The target was a bacterial protein annotated as a PemK family transcriptional regulator. Its binding site spanned strands, loops and a little helix, mixing nonpolar side chains with several arginines and a lysine.

Target sequence: MKRGEIRWYIFRSPDKRRPVLILTRNEVIDHLNEIIVVPVTRTIRAITTEVVLTSDDGMPVTCALNFDHVSLAQRDRIRQTLCSLPESRWPEVRRALLVACGFVDQETR

The starting binder, an antibody Fv: VH: EVQLVQSGAEVKKPGSSVKVSCKASGYLSTDDYLHWVRQAPGQGLEWIGEILVEDGDTKYNQKFKDRATLTVDKSTSTAYMELSSLRSEDTAVYYCARELIILFGTVLDVWGQGTLVTVSS VL: DIQMTQSPSSVSASVGDRVTITCKASQSIDIYLAWYQQKPGKSPKLLIYKESSKQSGVPSRFSDSGSGTDFTLTISSLQPEDFATYFCQQAYDDVLTFGGGTKVEIK

The two are predicted to dock like this:
């Protein structure tokens, strides 16, 4: 498991299996039972706390990372890698996370 | 590559219960969801519920919630559907089916051969 | 629950004919519709899902179209082995619902 992988995650009911971006840093990821993740959603609202993913990113359909739903995932419910986030997308991920957490203004860039 | 093999036909009296088994031959991942769907004679398909092989987490069609029980034994790769308080309208072929792993949506790509359950007085 | 209305309930056609089956959802399901084929005495077989994704081994004469609420399965040139009942299924909601089926009979 590495930071930047988009993996299948088995949510507890009422949710279901959905991909998540692995955010927890590599230095500790192998020692933790709970992993910081961002879920993928099919509803795209085109807001600064979303990062839209396409086939160019390795996703089978257009979808979005939803940083308003950053959460902890149980390690034993994280499954196969779907793809890895391209290096070029990390600036948008960083910004979406900081906006969602209130560290930066949504109007910039 | 994966086949789902179900238990044989059953004849039951009203008020009794039935337990249908569904055994995977070949590889069944603990990440797989198994579904149960029934079809009354000459009728369409009706979803009963789903179960995650990993931990037995279930979701039911509200119509069946009080009478259906889905279980799974992951060590034997065998799922079970128990339906209680049987009535004549429960006469149907009962299918187990595997959910295809896709990004969004729920579709069933591998089906068992079906188990006829006949409820008659 | 999302209701699926399928039409026609049956159709009689000759080998080589173009057959069109329609499925309507009670609310938008975006592109998330699946089509199944069921031959007499057999279990359903997944044909097409998520508009135009086909299962392995499905003949090219089977195609689908639509989004939102209105969906169509087309068999471009009916073959003798296409005698079956066809079901749509909305793949959008957690509670799966199926259309009533369309029986295709070969004259």
């Amino acid at each position: 498991m590495k930071r930047g992988e988009i993996r299948w995650y088995i949510f507890r009911s009422p949710d279901k299996r959905r991909p998540v971006l692995i955010l927890t840093r590599n230095e500790v990821i192998d020692h933790l039972n709970e992993i910081i993740v961002v879920p993928v959603t099919r509803t795209i609202r085109a807001i600064t706390t979303e990062v839209v993913l396409t086939s160019d990113d390795g996703m089978p359909v257009t979808c979005a990372l939803n940083f308003d739903h950053v959460s902890l995932a149980q390690r034993d419910r994280i499954r196969q890698t779907l793809c890895s986030l391209p290096e070029s997308r990390w600036p948008e991920v960083r910004r979406a996370l900081l906006v969602a957490c209130g560290f930066v203004d949504q109007e910039t860039r | 590559e994966v086949q789902l093999v179900q238990s044989g036909a059953e004849v039951k009296k009203p008020g009794s219960s039935v337990k249908v088994s569904c055994k995977a031959s070949g590889y069944l991942s603990t990440d797989d969801y198994l579904h149960w769907v029934r079809q009354a004679p000459g009728q369409g398909l009706e979803w009963i519920g789903e179960i995650l092989v990993e931990d037995g987490d279930t979701k039911y069609n509200q119509k069946f919630k009080d009478r259906a029980t889905l279980t799974v034994d992951k060590s034997t790769s065998t799922a079970y559907m128990e339906l209680s308080s049987l009535r004549s309208e429960d006469t149907a072929v009962y299918y187990c089916a595997r959910e295809l792993i896709i990004l969004f949506g729920t579709v069933l790509d591998v089906w068992g051969q079906g188990t006829l359950v006949t409820v008659s007085s | 629950d999302i209701q699926m209305t399928q039409s026609p309930s049956s159709v009689s056609a000759s080998v080589g004919d173009r057959v069109t089956i329609t499925c309507k959802a009670s609310q938008s399901i975006d592109i998330y519709l699946a089509w199944y084929q069921q031959k007499p005495g057999k279990s359903p077989k997944l044909l097409i899902y998520k508009e135009s994704s086909k299962q392995s081994g499905v003949p090219s004469r089977f195609s689908d179209s639509g989004s939102g609420t209105d969906f169509t399965l087309t068999i471009s040139s009916l073959q003798p082995e296409d005698f079956a009942t066809y079901f749509c299924q909305q793949a959008y909601d957690d509670v799966l619902t199926f259309g009533g089926g369309t029986k295709v009979e070969i004259k």

Numbering runs sequentially along each chain, without an antibody scheme. Binder residues are marked heavy or light, and all others belong to the target. The structures and outcomes here were all computed, and none came from an assay. Each mutant was built on and compared with the baseline, the best design up to that point.

## Mutant 1: heavy 99 and 103, light 92

The heavy chain took E to G at position 99 and L to R at 103, and the light chain Y to I at 92. Heavy E99 had formed salt bridges with K16 and R17, heavy L103 had nestled against W8, P19, M59, P60 and V61, and light Y92 had held R42.

Predicted binding was far weaker, with no reliable placement of the antibody. Lost charge pairing and an arginine on a nonpolar patch were both plausible causes.

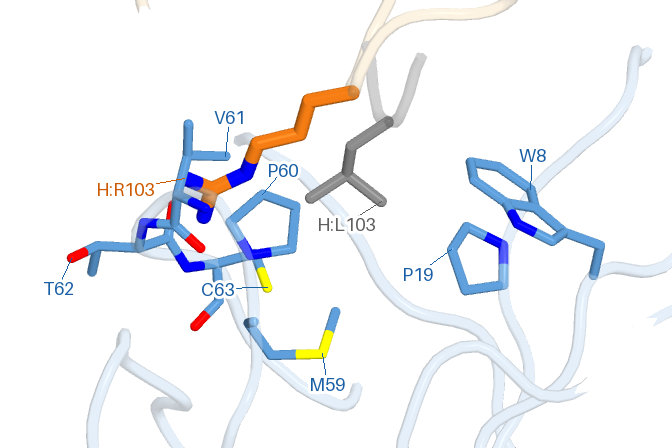
Heavy L to R at position 103, overlaid on the baseline's pose near W8, P19 and V61, with the old side chain gray, the new one orange and target residues blue. Throughout, dashed lines are the polar contacts of just the one model drawn; the text counts only contacts that most of the models share.

## Mutant 2: heavy 101 and 103, light 32

This mutant combined heavy I to P at position 101, heavy L to F at 103 and light Y to W at 32. The old residues had touched W8 and R17, the nonpolar patch, and R42, respectively.

The set was expected to hurt. Heavy F103 added L82 and light W32 added V61, but heavy P101 left W8 and only grazed R17. No single mutation could be blamed.

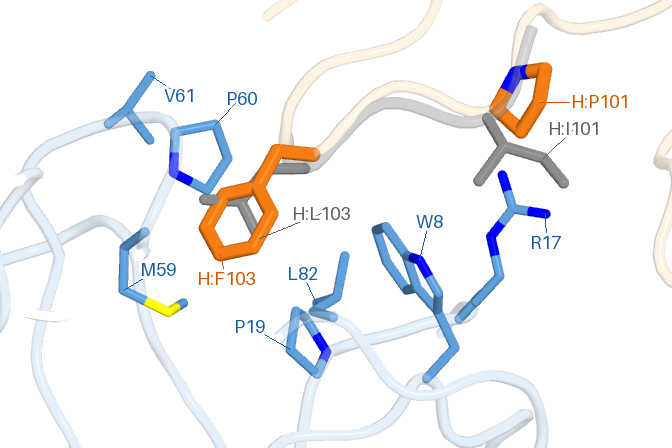
Heavy L to F at position 103 and I to P at 101, with W8, R17 and L82.

## Mutant 3: heavy 103

Heavy L to R at position 103 was tried alone, replacing the CDR-H3 leucine that lay against W8, P19 and V61.

The antibody was predicted to bind far more weakly, and its position became uncertain. This patch probably could not compensate a charged group for losing its surrounding water.

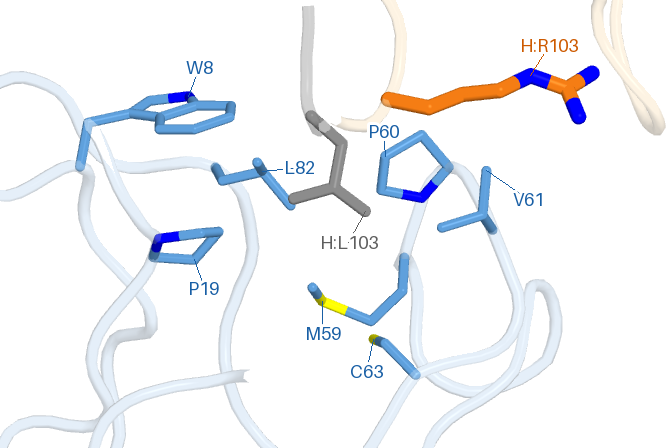
Heavy L to R at position 103, among W8, P19, M59, P60 and V61.

## Mutant 4: heavy 54

In CDR-H2, heavy E to L at position 54 replaced a glutamate that had formed a salt bridge with R79.

Predicted binding was stronger, and this became the baseline. Heavy L54 only brushed I10, while heavy T30 gained a hydrogen bond to R79. The old bridge may have added little, since heavy D31 already paired with that arginine.

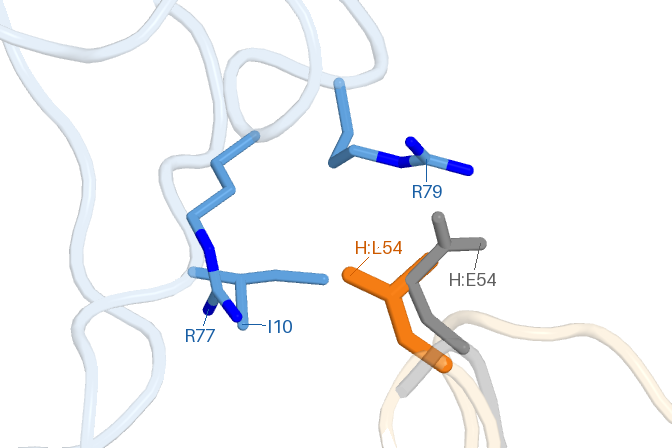
Heavy E to L at position 54, beside I10, R77 and R79.

## Mutant 5: heavy 103

Heavy L to I at position 103 moved the branch point of the side chain on the nonpolar patch.

Predicted binding was about the same, so leucine stayed. Isoleucine kept W8, P19, P60 and V61 but not M59, and heavy E99 lost its bridge to R17. The patch seemed to accept either shape.

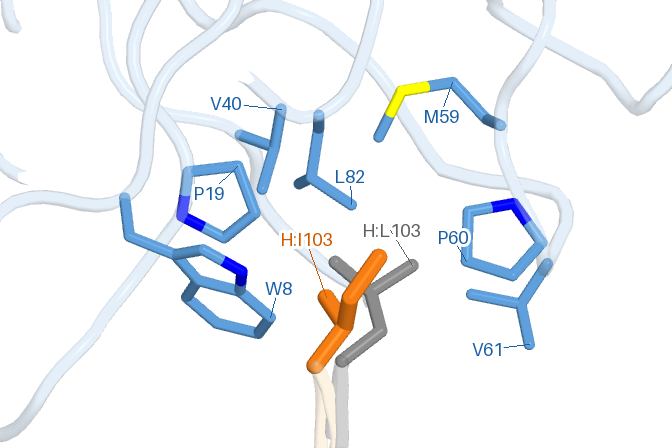
Heavy L to I at position 103, with W8, P19, M59, P60 and V61.

## Mutant 6: heavy 31 and 103, light 51

The mutations were heavy D to W at position 31, heavy L to M at 103 and light E to L at 51. Heavy D31 had touched I10, hydrogen-bonded to R17 and paired with R79. The other two had both met the patch around V61.

Together they were expected to hurt badly, and no dependable complex emerged. Trading a well-connected aspartate for bulky tryptophan was a possible cause, never tested alone.

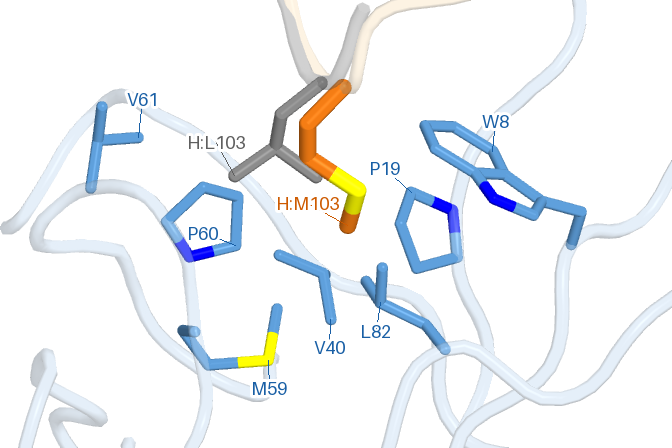
Heavy L to M at position 103, overlaid on the baseline's pose near W8, P19 and V61.

## Mutant 7: heavy 104

Heavy F to Y at position 104 added a hydroxyl to a ring surrounded by V40, T41, R42, V61 and C63.

The mutant was predicted to bind more weakly. Tyrosine touched and hydrogen-bonded to R42 but gave up the other neighbors, and light Y92 lost its backbone bond to R42. The hydroxyl probably fitted poorly where the plain ring had sat.

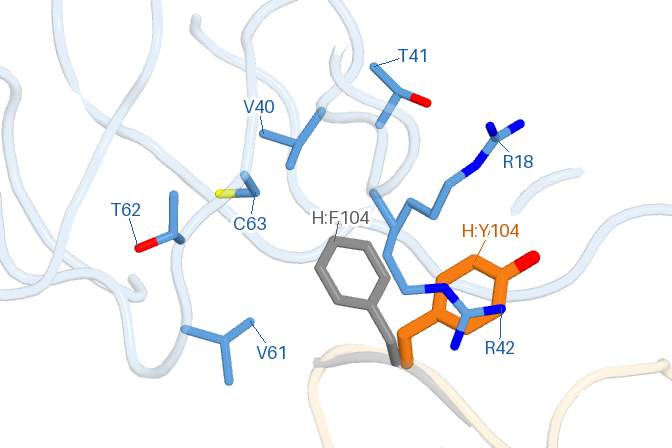
Heavy F to Y at position 104, among V40, T41, R42, V61 and C63.

## Mutant 8: heavy 33, 58 and 99

The heavy chain received Y to F at position 33, T to S at 58 and E to R at 99. Heavy Y33 and heavy E99 had both engaged K16 and R17, while heavy T58 had skimmed S13.

Predicted binding was weaker. Heavy F33 kept only K16, heavy S58 had no lasting contact, and heavy R99 hardly reached K16 or R17. Reversing a charge beside positive residues was the likeliest reason, though it was not isolated.

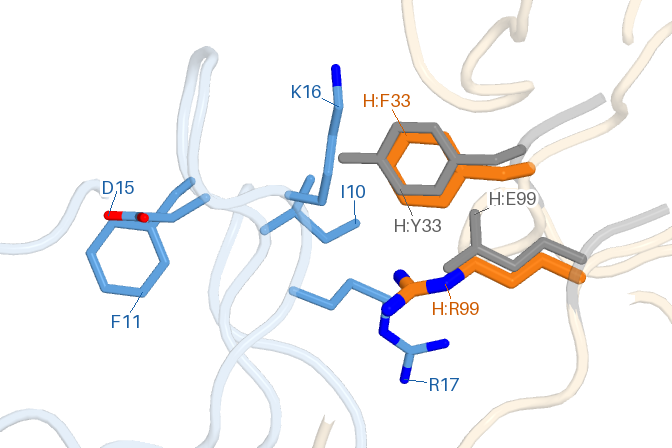
Heavy Y to F at position 33 and E to R at 99, near K16 and R17.

## Mutant 9: heavy 59

Heavy K to Y at position 59 replaced a lysine that had leaned on P14 and hydrogen-bonded to its backbone.

This mutation was expected to help and was carried forward. Tyrosine still lay against P14, heavy D57 and heavy T58 gained hydrogen bonds to S13, and heavy E50 packed against K16. Aromatic rings often pair well with proline, and shedding a positive charge may also have suited this basic site.

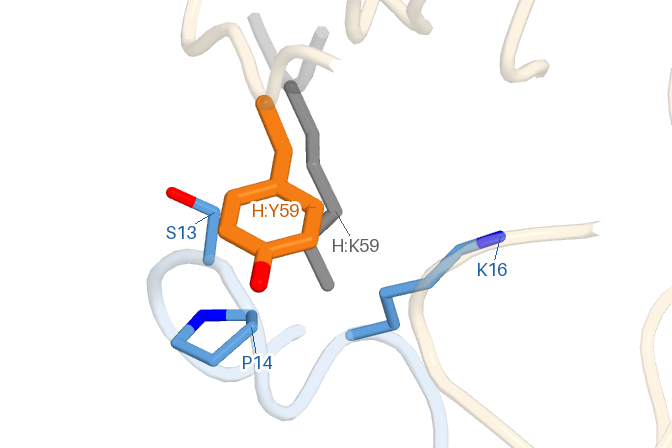
Heavy K to Y at position 59, with S13, P14 and K16.

## Mutant 10: heavy 54, 59 and 104

Next came heavy L to D at position 54, Y to F at 59 and F to H at 104. The leucine had grazed I10 and R77, the tyrosine had covered P14, and the phenylalanine had met T41, R42, V61 and C63.

Predicted binding was much weaker, leaving no trustworthy arrangement to inspect. Polar histidine may have disrupted the packing at heavy 104, although the other mutations could have contributed.

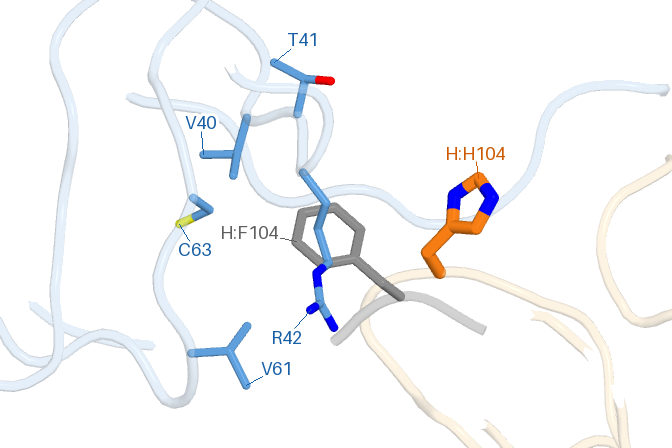
Heavy F to H at position 104, near T41, R42, V61 and C63.

## Mutant 11: heavy 55

Heavy D to V at position 55 exchanged an aspartate that had bridged to both R12 and R77.

The change was expected to hurt. Valine scarcely reached R77, and heavy D57 paired with that arginine instead, while both it and heavy T58 lost their bonds to S13. The aspartate apparently satisfied the arginines and freed its neighbors to hold S13.

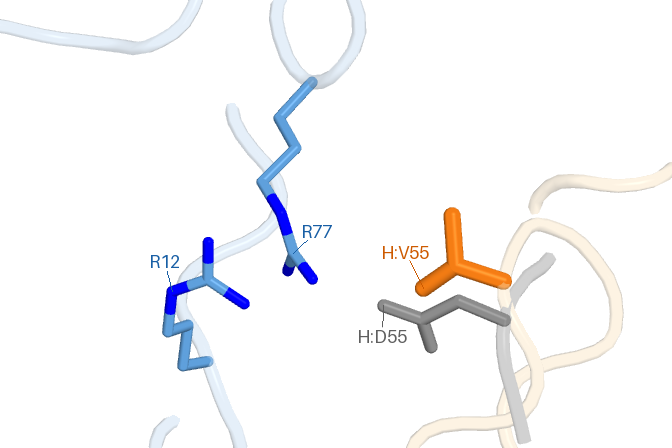
Heavy D to V at position 55, beside R12 and R77.

## Mutant 12: heavy 33, 50 and 102

This heavy chain carried Y to Q at position 33, E to W at 50 and I to Y at 102. Heavy Y33 had rested on K16 and R17, heavy E50 had bridged to K16, and heavy I102 had just reached W8.

Predicted binding hardly changed, and the baseline stood. Heavy Q33 hydrogen-bonded to R17, heavy W50 lay against S13 and P14, and heavy Y102 found no steady partner. New contacts may have offset the lost ones.

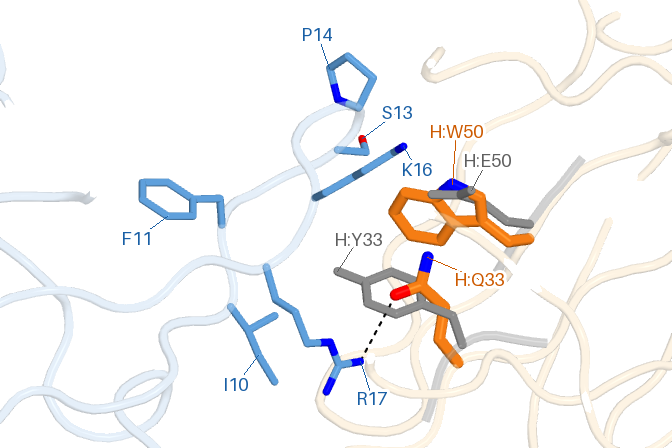
Heavy Y to Q at position 33 and E to W at 50, with S13, P14, K16 and R17.

## Mutant 13: heavy 99 and 103, light 32

Heavy E to H at position 99 came with heavy L to D at 103 and light Y to Q at 32. The originals had contacted K16 and R17, the nonpolar patch, and R42, respectively.

This antibody was predicted to bind much more weakly. Heavy H99 hydrogen-bonded to R17 and light Q32 to R42, but heavy D103 retained only P60. The patch likely disfavored either charge, and losing the salt bridges at heavy 99 may have added to the cost.

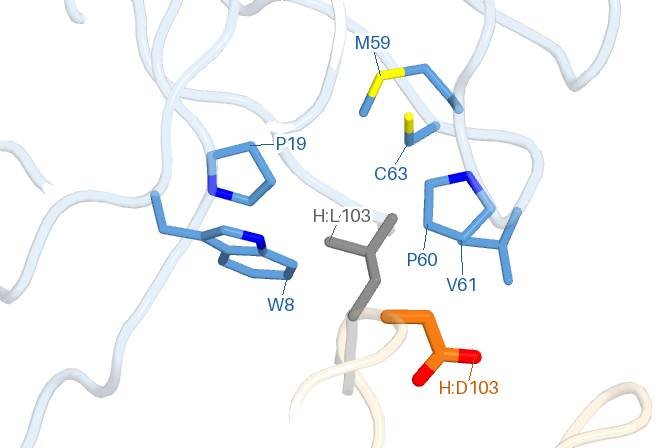
Heavy L to D at position 103, among W8, P19, P60 and V61.

## Mutant 14: heavy 101

Heavy I to P at position 101 returned alone, replacing a side chain that had touched W8 and R17.

The effect on predicted binding was neutral, and isoleucine stayed. Proline made only glancing contact with R17, suggesting that the old packing mattered little and that mutant 2 had suffered from its other mutations or their combination.

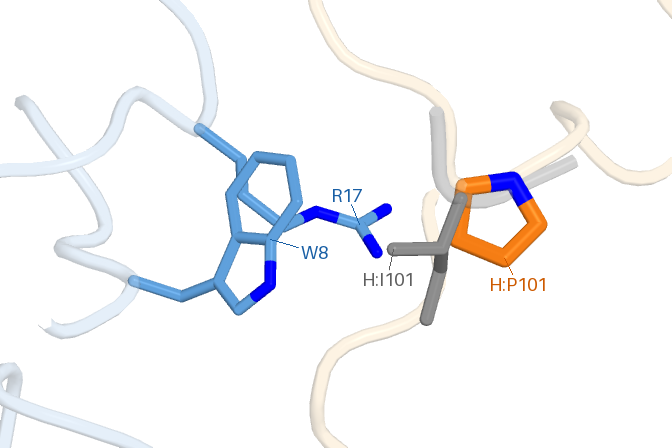
Heavy I to P at position 101, beside W8 and R17.

## Mutant 15: heavy 55

Heavy D to A at position 55 trimmed the partner of R12 and R77 to a methyl group.

Predicted binding was weaker. As with valine, heavy D57 turned to R77 and the hydrogen bonds to S13 vanished. The same pattern with a smaller residue pointed to the missing carboxylate, more than crowding, as the cause.

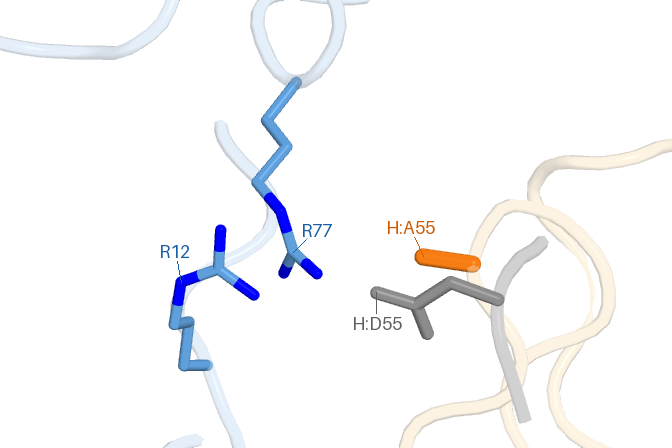
Heavy D to A at position 55, with R12 and R77.

## Mutant 16: heavy 101

Heavy I to E at position 101 put an acid where isoleucine had lain against W8 and R17.

It was expected neither to help nor to hurt, and was not kept. Glutamate formed a salt bridge with R17 but left W8, further suggesting a tolerant position.

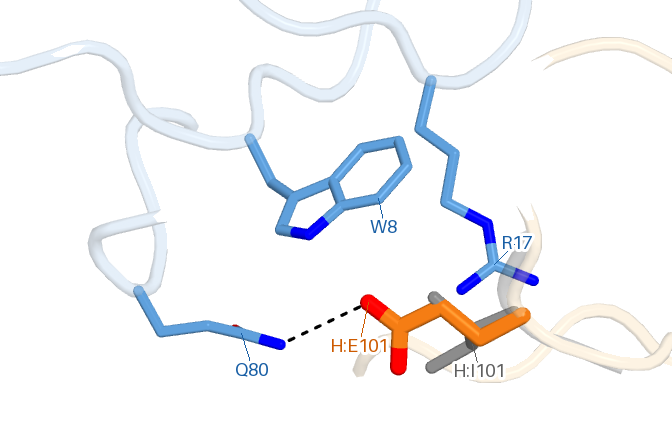
Heavy I to E at position 101, near W8, R17 and Q80.

## Mutant 17: heavy 52, 58 and 103

The heavy mutations were L to V at position 52, T to D at 58 and L to I at 103. Heavy L52 had touched I10, heavy T58 had bonded to S13 through its backbone, and heavy L103 had covered the nonpolar patch.

The combination was predicted to bind more tightly and became the baseline. All three positions kept their contacts, while heavy L54 settled against I10 and R77 and heavy Y33 hydrogen-bonded to the R17 backbone. A closer fit or the added negative charge might explain it, but no one mutation could be credited.

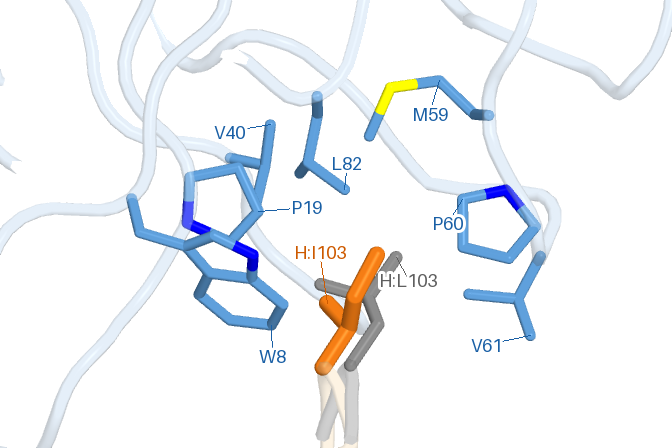
Heavy L to I at position 103, among W8, P19, P60 and V61.

## Mutant 18: heavy 57

Heavy D to I at position 57 replaced an aspartate hydrogen-bonded to both the side chain and backbone of S13.

Predicted binding was weaker. Isoleucine lay against R12 and S13 without those bonds, and heavy T106 lost its hydrogen bond to K16. Nonpolar contact was apparently a poor substitute here.

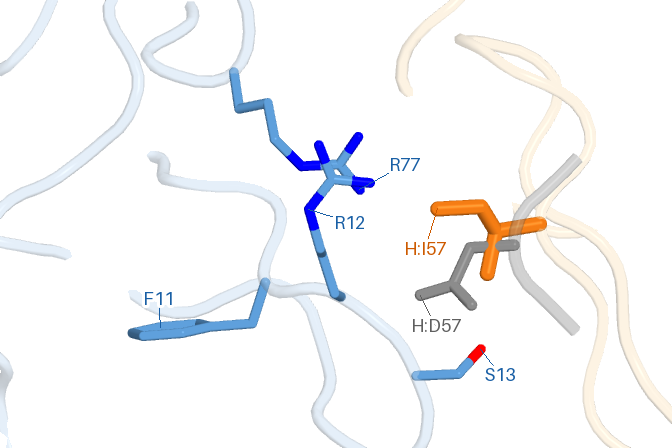
Heavy D to I at position 57, with F11, R12, S13 and R77.

## What the target wanted

Mutant 17 was the best design, predicted to bind far more tightly than the start. Its mutations were all in the heavy chain: L to V at position 52, E to L at 54, T to D at 58, K to Y at 59 and L to I at 103.

Final sequence: VH: EVQLVQSGAEVKKPGSSVKVSCKASGYLSTDDYLHWVRQAPGQGLEWIGEIVVLDGDDYYNQKFKDRATLTVDKSTSTAYMELSSLRSEDTAVYYCARELIIIFGTVLDVWGQGTLVTVSS VL: DIQMTQSPSSVSASVGDRVTITCKASQSIDIYLAWYQQKPGKSPKLLIYKESSKQSGVPSRFSDSGSGTDFTLTISSLQPEDFATYFCQQAYDDVLTFGGGTKVEIK

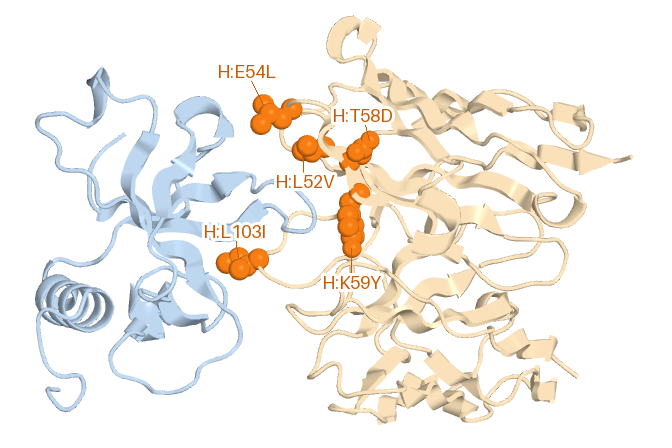
The final complex, with the target pale blue, the binder pale orange and side chains that differ from the start as orange spheres.

The predictions favored a nonpolar CDR-H3 tip: leucine or isoleucine at heavy 103 against W8, P19, P60 and V61, and phenylalanine at heavy 104 beside R42 and C63. In CDR-H2 they favored aspartate at heavy 55 for R12 and R77, aspartate at heavy 57 for S13, and tyrosine at heavy 59 on P14. Heavy D31 on R79, heavy E99 on K16, and light Y32 and light Y92 on R42 also remained, though they were only ever changed in groups.

Salt bridges were not equally valuable: leucine was preferred to glutamate at heavy 54, and a new bridge at heavy 101 brought no predicted gain. The changes to avoid, by these predictions, were a charge at heavy 103, a polar ring at heavy 104, and nonpolar replacements for the aspartates at heavy 55 and 57.